Mutations in a Minibinder Against an (S)-Ureidoglycine Aminohydrolase Cupin Domain Protein

The target is an (S)-ureidoglycine aminohydrolase cupin domain-containing protein from Mycobacteriaceae.

Target sequence: MTNRPIEVCQGQGPELLDATIDPDWILEGTPKSRSSWWCGSADRMANHYVWDCTAGRFRWYFDRDETVYVIEGEVEVSGEGVPPTWLRAGDAALFRAGTWSTWHVPQYVRKHAIIRRGLPAPLRLLVECARRAKQLIGSRG

Starting binder sequence: QESAAEKVLRFLPLDEQEFEREYEDAKNGKYQNQGFNAPRPPSPEYIALAEEHGAELEAMSDEEILAVLAEVREALAQ

Here is the predicted structure of the unmutated complex.
């Protein structure tokens, strides 16, 4: 039973497992991706992965917000209202839930990803309302 | 007819089950953003209730939602 205050992912990252890209999402080439989970937040809402991918072009639908930090290589990404933008080592991006993006990996890309579950609408709305009400009570001025 | 508070109380255990399942899948190496290719989609009951209940709460005022929260709190205190 481990309750560690610091979880570390060293530079090479954990061993990656095959992670199939939906064949219907592939636009060009035969991109092969891999991923590995390596930790979760204490409330388990945020899950941390390392992911990599070989050359190809594909679409990707995000069920959840995904924060990306590119570790190695490069990828060009685009989406509705977002012109093609290169992400290289050191760059970060947020891909919002409920949206599609297009990915072009010219050779290889490796990234850290944080995928946040979020609260389903009923619970989110309850929490948001409670927060507004608490602020009104607390700010009596 | 089922009240908004009763829907919250019915939804909570369903959401707990989905949350636990999703977390275990993630720990077992399933990448959570896999689209329709997710290993195990949520139950139809969960999806339907989340949509219906979300729409109902979206239509409520803050005062009405606070009343729902008070009813839920009372029910959970037993």
């Amino acid at each position: 039973m481990t309750n560690r205050p610091i979880e570390v992912c060293q530079g090479q990252g954990p061993e990656l497992l095959d992670a199939t890209i939906d064949p219907d999402w592939i636009l060009e080439g035969t991109p092969k991706s891999r991923s590995s989970w390596w930790c979760g937040s204490a409330d388990r809402m945020a899950n941390h992965y390392v992911w990599d991918c070989t050359a190809g072009r594909f679409r990707w639908y995000f069920d959840r917000d995904e924060t990306v930090y590119v570790i190695e290589g490069e990828v060009e990404v685009s989406g509705e209202g977002v012109p093609p933008t290169w992400l290289r080592a050191g760059d970060a991006a947020l891909f919002r839930a409920g949206t599609w993006s297009t990915w072009h990996v010219p050779q290889y890309v490796r990234k850290h990803a944080i995928i946040r579950r979020g609260l389903p609408a009923p619970l989110r709305l309850l929490v948001e309302c409670a927060r507004r009400a608490k602020q009104l009570i607390g700010s009596r001025g | 007819q089922e009240s908004a508070a009763e829907k919250v109380l019915r939804f909570l255990p369903l959401d707990e089950q989905e949350f636990e399942r999703e977390y275990e899948d993630a720990k077992n190496g399933k990448y959570q953003n896999q689209g329709f290719n997710a290993p195990r989609p949520p139950s139809p009951e969960y999806i339907a209730l989340a949509e219906e209940h979300g729409a109902e709460l979206e239509a409520m005022s803050d005062e009405e939602i606070l009343a729902v929260l008070a009813e839920v709190r009372e029910a959970l205190a037993q």

All structures and outcomes here are computed predictions, not laboratory measurements.

Trial 1. The mutation E22→D shortens a glutamate in the binder's first helix that forms salt bridges with target R64 and R117. Against the target, it makes for a far worse predicted binder, and the starting design remains the running best. The variant cannot be placed on the target with confidence. Aspartate keeps the negative charge but is one methylene shorter, which suggests that reaching the arginines takes length as well as charge.

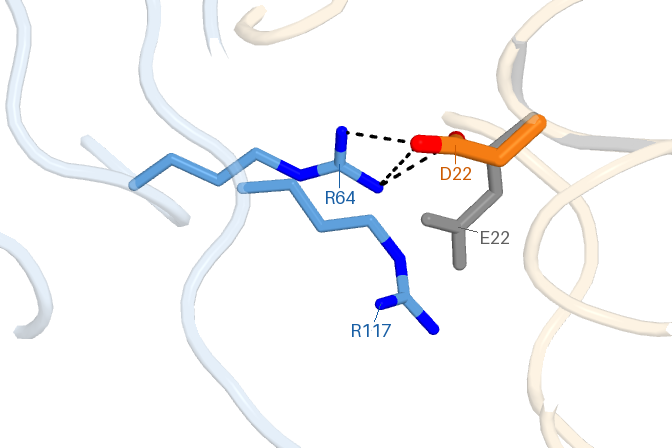
E22→D with target R64 and R117, showing the old side chain in gray, the new one in orange and the target's residues in blue. Here and below, any dashes link polar atoms that lie close in one sampled model; the text goes by what most predictions agree on, which may be fewer bonds.

Trial 2. Binder L12, also in the first helix, rests against target L123. The binder with L12→M is predicted to underperform the running best by a wide margin. No reliable bound arrangement emerges, so the methionine's contacts are unknown. Both residues are hydrophobic, but a flexible, unbranched chain may hold the local packing less firmly than leucine does.

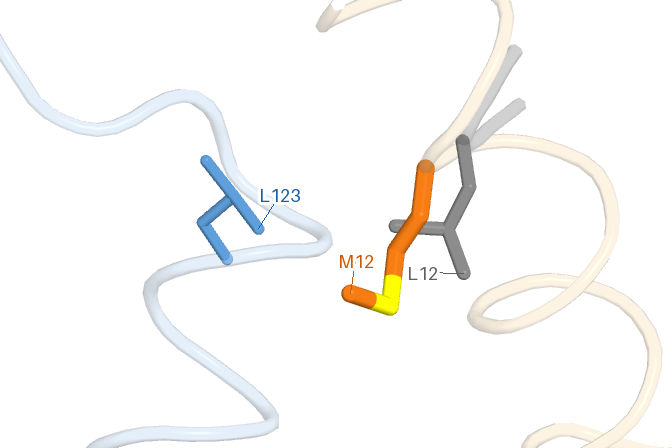
L12→M with target L123.

Trial 3. The mutation F11→I replaces an aromatic ring in the first helix that lies against target P120, P122 and L123. Given this mutation, the binder is expected to bind the target much worse. Its position on the target becomes uncertain. Isoleucine is smaller and branches close to the backbone, so it probably cannot cover the proline and leucine patch as the broad ring does.

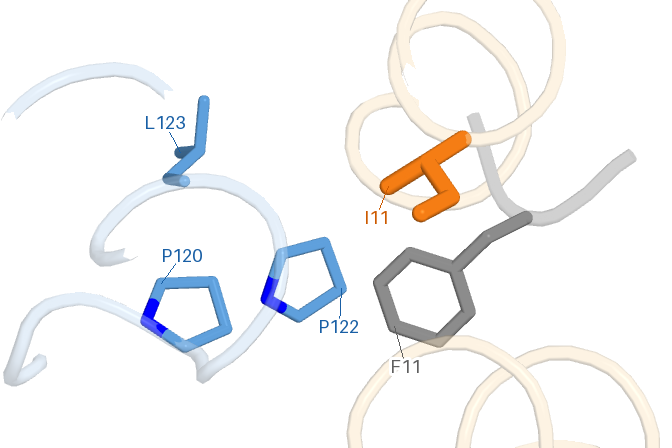
F11→I with target P120, P122 and L123.

Trial 4. Binder N37 sits in the loop after the first helix and has no consistent contact with the target. After N37→Y, the binder is predicted to bind far more loosely. The modelling yields no dependable complex, and the old contacts do not explain the loss. One possibility is that the loop cannot accommodate a large aromatic ring here while keeping its binding shape.

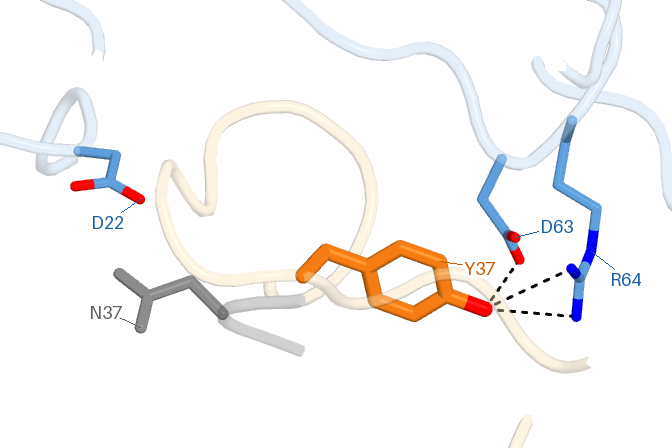
N37→Y with target D22, D63 and R64.

Trial 5. The mutation L66→F enlarges a residue in the binder's third helix that touches target C129 and A133. The prediction flags it as probably much looser than the running best, which is still the starting design. The variant finds no convincing placement. A rigid ring may be too bulky where the binder's helix meets these small side chains on a target helix.

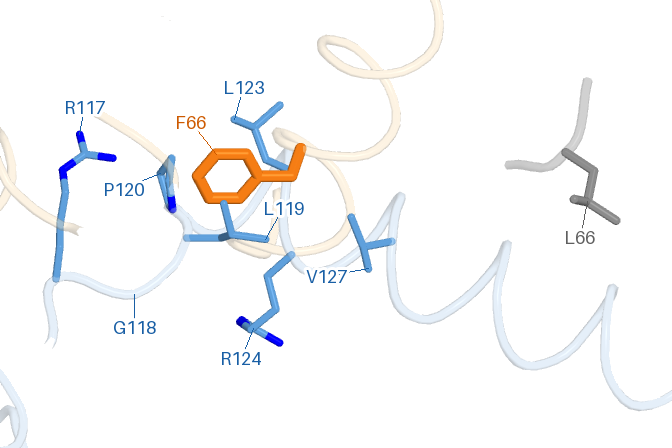
L66→F, overlaid on the earlier design's pose, with target residues including P120, L123, R124 and V127.

Trial 6. Binder F19, in the first helix, lies against target R44, M45 and R117, and F19→V trades its ring for a small branched side chain. Against the target, this makes for a far better predicted binder, which becomes the running best. Valine touches the same target residues, while binder D15 gains contact with target L123 and binder Y23 with target G40. The phenylalanine was plausibly too large for this spot, and valine may let the helix settle more closely.

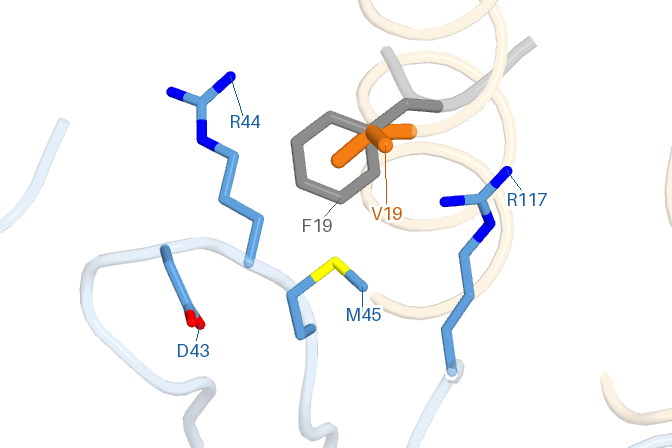
F19→V with target D43, R44, M45 and R117.

Trial 7. With V19 carried forward, E20→Q removes the charge from a first-helix residue that forms a salt bridge with target R44. The binder with this mutation roughly matches the running best in the prediction, and the change is not kept. Glutamine hydrogen bonds to R44, and binder E16 takes up a salt bridge with that arginine, which may compensate. Binder F36 and L69 gain contact with target T20 and A130 respectively, while binder V19 loses target M45 and R117.

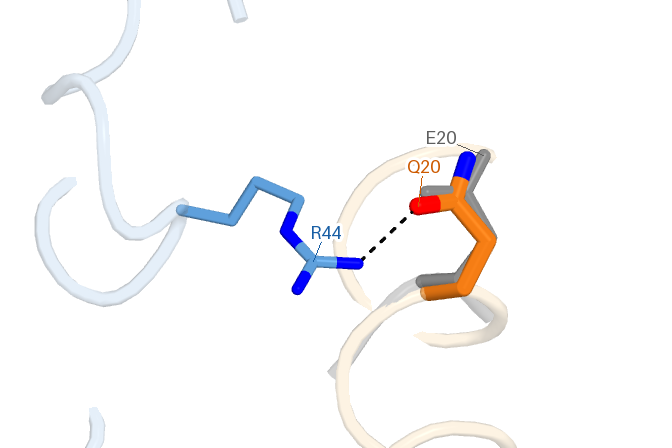
E20→Q with target R44.

Trial 8. Binder H53, in the second helix, sits against target P122. If the binder is given H53→L, it is expected to bind the target better, and this variant, carrying V19 and L53, becomes the running best. Leucine keeps the contact with P122, and binder Q32 gains one with target R64. Proline presents a nonpolar ring and has no backbone NH to donate, so an aliphatic partner probably suits it better than a polar imidazole.

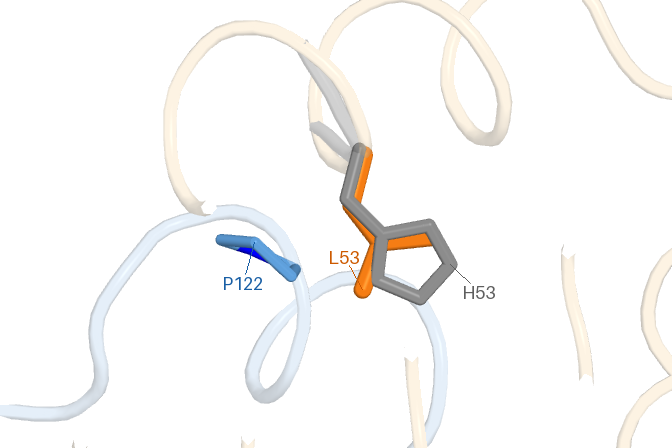
H53→L with target P122.

Trial 9. The mutation Q32→W puts a large aromatic residue in the binder's loop, where glutamine now touches target D63 and R64. After this change, the binder is predicted to bind about as before, so Q32 stays. Tryptophan lies against target Y49 and I115 instead. It appears to exchange polar neighbors for a more hydrophobic patch on the target's strands, with no net benefit.

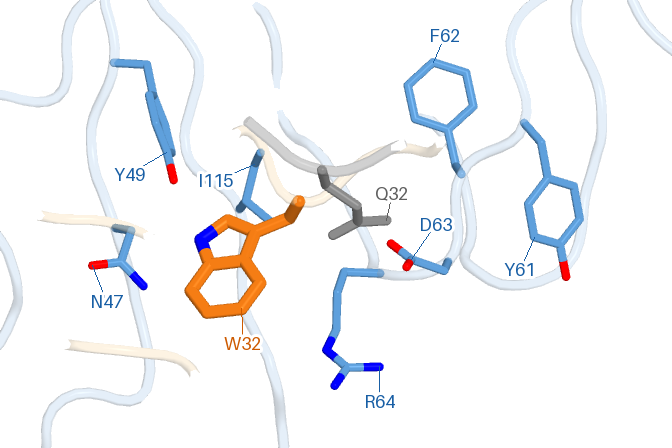
Q32→W with target residues including Y49, D63, R64 and I115.

Trial 10. Binder E18, in the first helix, only grazes target R117, and E18→I makes it hydrophobic. In predicted binding, the variant is probably indistinguishable from the running best, and it is set aside. Isoleucine likewise only brushes R117. Binder E22, Y23 and Y31 lose packing against target R117, N47 and W51 respectively. Position 18 seems too peripheral for its charge to matter much, even with an arginine nearby.

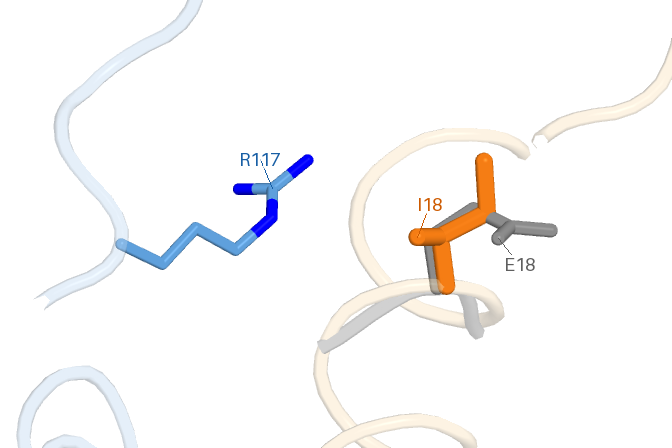
E18→I with target R117.

Trial 11. The mutation I65→L moves the branch point of a third-helix side chain that contacts target L126 and C129. It makes for an essentially unchanged binder in the prediction, and I65 is retained. Leucine keeps C129 but leaves L126. Binder L12 picks up target L123, while binder Y31 loses target W51 and W60 and binder Q32 loses target D63. A hydrophobic residue of similar size is apparently sufficient here.

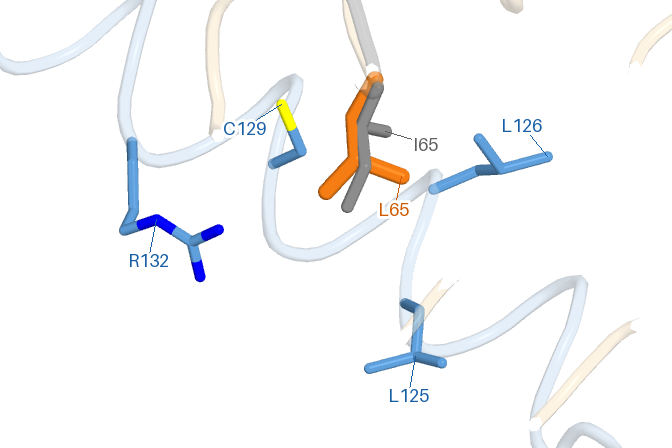
I65→L with target L125, L126, C129 and R132.

Trial 12. Binder K27, late in the first helix, lies against target W37. The binder with K27→V is computed to be about level with the running best, which keeps its lysine. Valine also touches W37, although binder Y23 loses target G40 and binder Q32 loses target D63 and R64. Lysine probably meets the tryptophan with its hydrocarbon stem, a role that valine can fill without a charge.

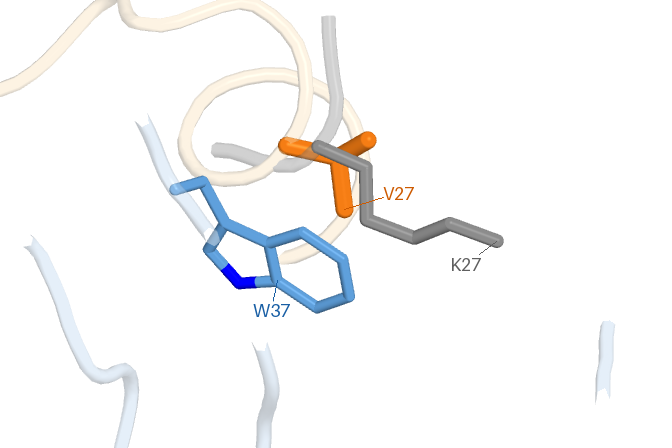
K27→V with target W37.

Trial 13. The mutation Y23→T removes a first-helix ring that nestles among target W37, G40, R44 and N47. Given this mutation, the binder is expected to bind the target much as it did, and the running best stands. Threonine makes only glancing contact with R44. The salt bridge from binder E20 to target R44 also disappears, as does the contact of binder A26 with target N47. These losses do not explain the even outcome, and they show that a well-packed residue need not be essential to predicted binding.

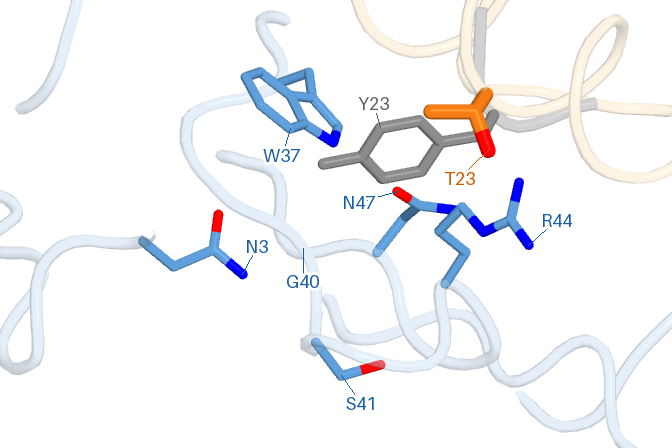
Y23→T with target residues including W37, G40, R44 and N47.

Trial 14. In the running best, binder E22 forms salt bridges with target R64 and R117 and also lies along R117. After E22→P, the binder is predicted to bind far more loosely, so the glutamate stays. No trustworthy bound structure is obtained. Proline removes the charge and tends to disrupt a helix, and either effect could be responsible. Together with E22→D, the result suggests a need for a full-length acidic side chain on a regular helix.

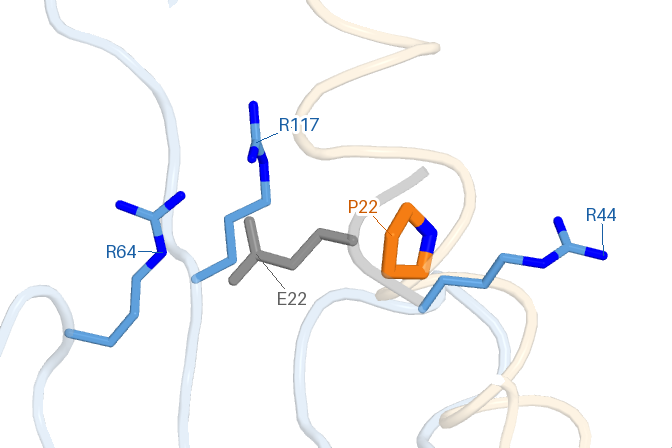
E22→P, overlaid on the earlier design's pose, with target R44, R64 and R117.

Trial 15. The mutation N37→L alters a binder loop residue that now skims target D18, A19 and T20. The prediction marks it as probably no different from the running best, and it is not carried forward. The leucine's backbone hydrogen bonds to that of target T20, and binder F36 gains target D22, but binder Y31 loses target Y49, W51 and W60. Gains and losses along the loop may cancel. Leucine may fit more easily than tyrosine, though N37→Y was tested without V19 and L53, so the comparison is indirect.

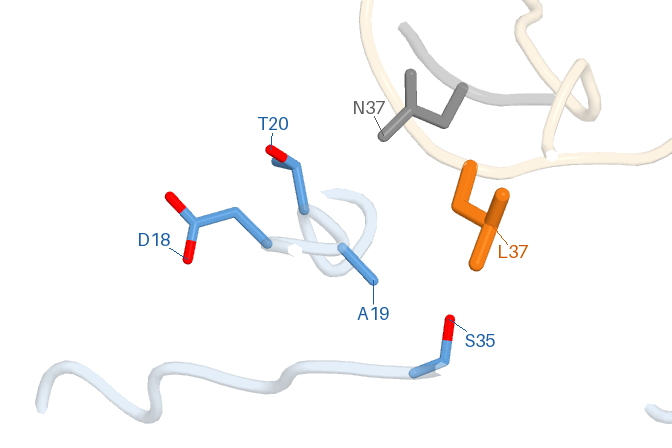
N37→L with target D18, A19, T20 and S35.

Trial 16. Binder Q32 contacts target D63 and R64, and Q32→P constrains the loop backbone at this point. Against the target, the mutation leaves predicted binding about the same, and Q32 is kept. Proline rests on target I115 instead. Since glutamine, tryptophan and proline fare alike, this position seems to depend little on any particular side chain.

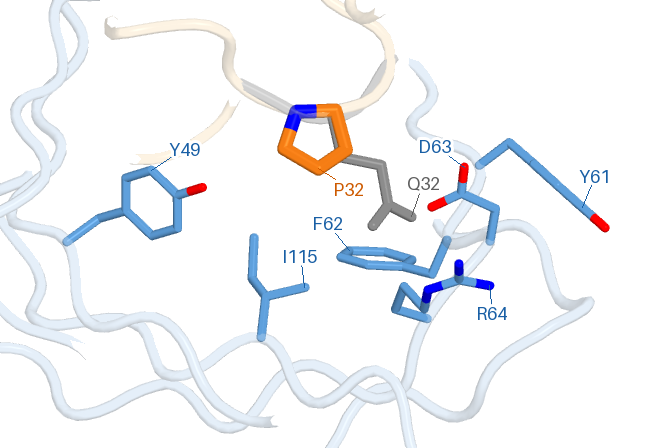
Q32→P with target residues including Y49, D63, R64 and I115.

The best design overall is the variant from trial 8, which carries F19→V and H53→L. Its interface is modelled with confidence, and it is predicted to bind far better than the starting design.

Final binder sequence: QESAAEKVLRFLPLDEQEVEREYEDAKNGKYQNQGFNAPRPPSPEYIALAEELGAELEAMSDEEILAVLAEVREALAQ

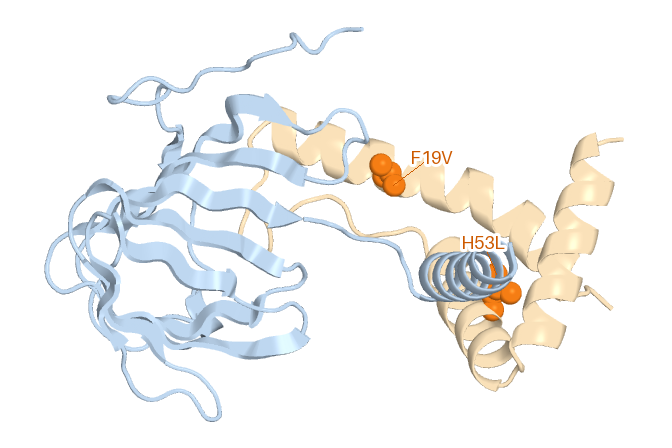
The final complex, with the target in pale blue, the binder in pale orange and the side chains from F19→V and H53→L as orange spheres.

Against this target, the predictions favor a binder that pairs acidic residues with the target's arginines and covers its helical hydrophobic patch with side chains of fitting size. Binder position 22 favors glutamate, facing target R64 and R117. Binder D15 and Y46 also engage R117, and binder Y31 hydrogen bonds to target E66, though no trial tests these positions. Beside target M45 and R117, binder position 19 favors compact valine. On the patch running from target P120 to A133, the favored binder residues are phenylalanine at 11 and leucine at 12, 53 and 66.

Binder positions 18, 20, 23, 27, 32 and 65 tolerate the individual replacements tried, as does 37 with leucine, but none of these brings a clear predicted gain. The predictions disfavor aspartate or proline at 22, isoleucine at 11, methionine at 12, histidine at 53, and bulky aromatic rings at 19, 37 and 66.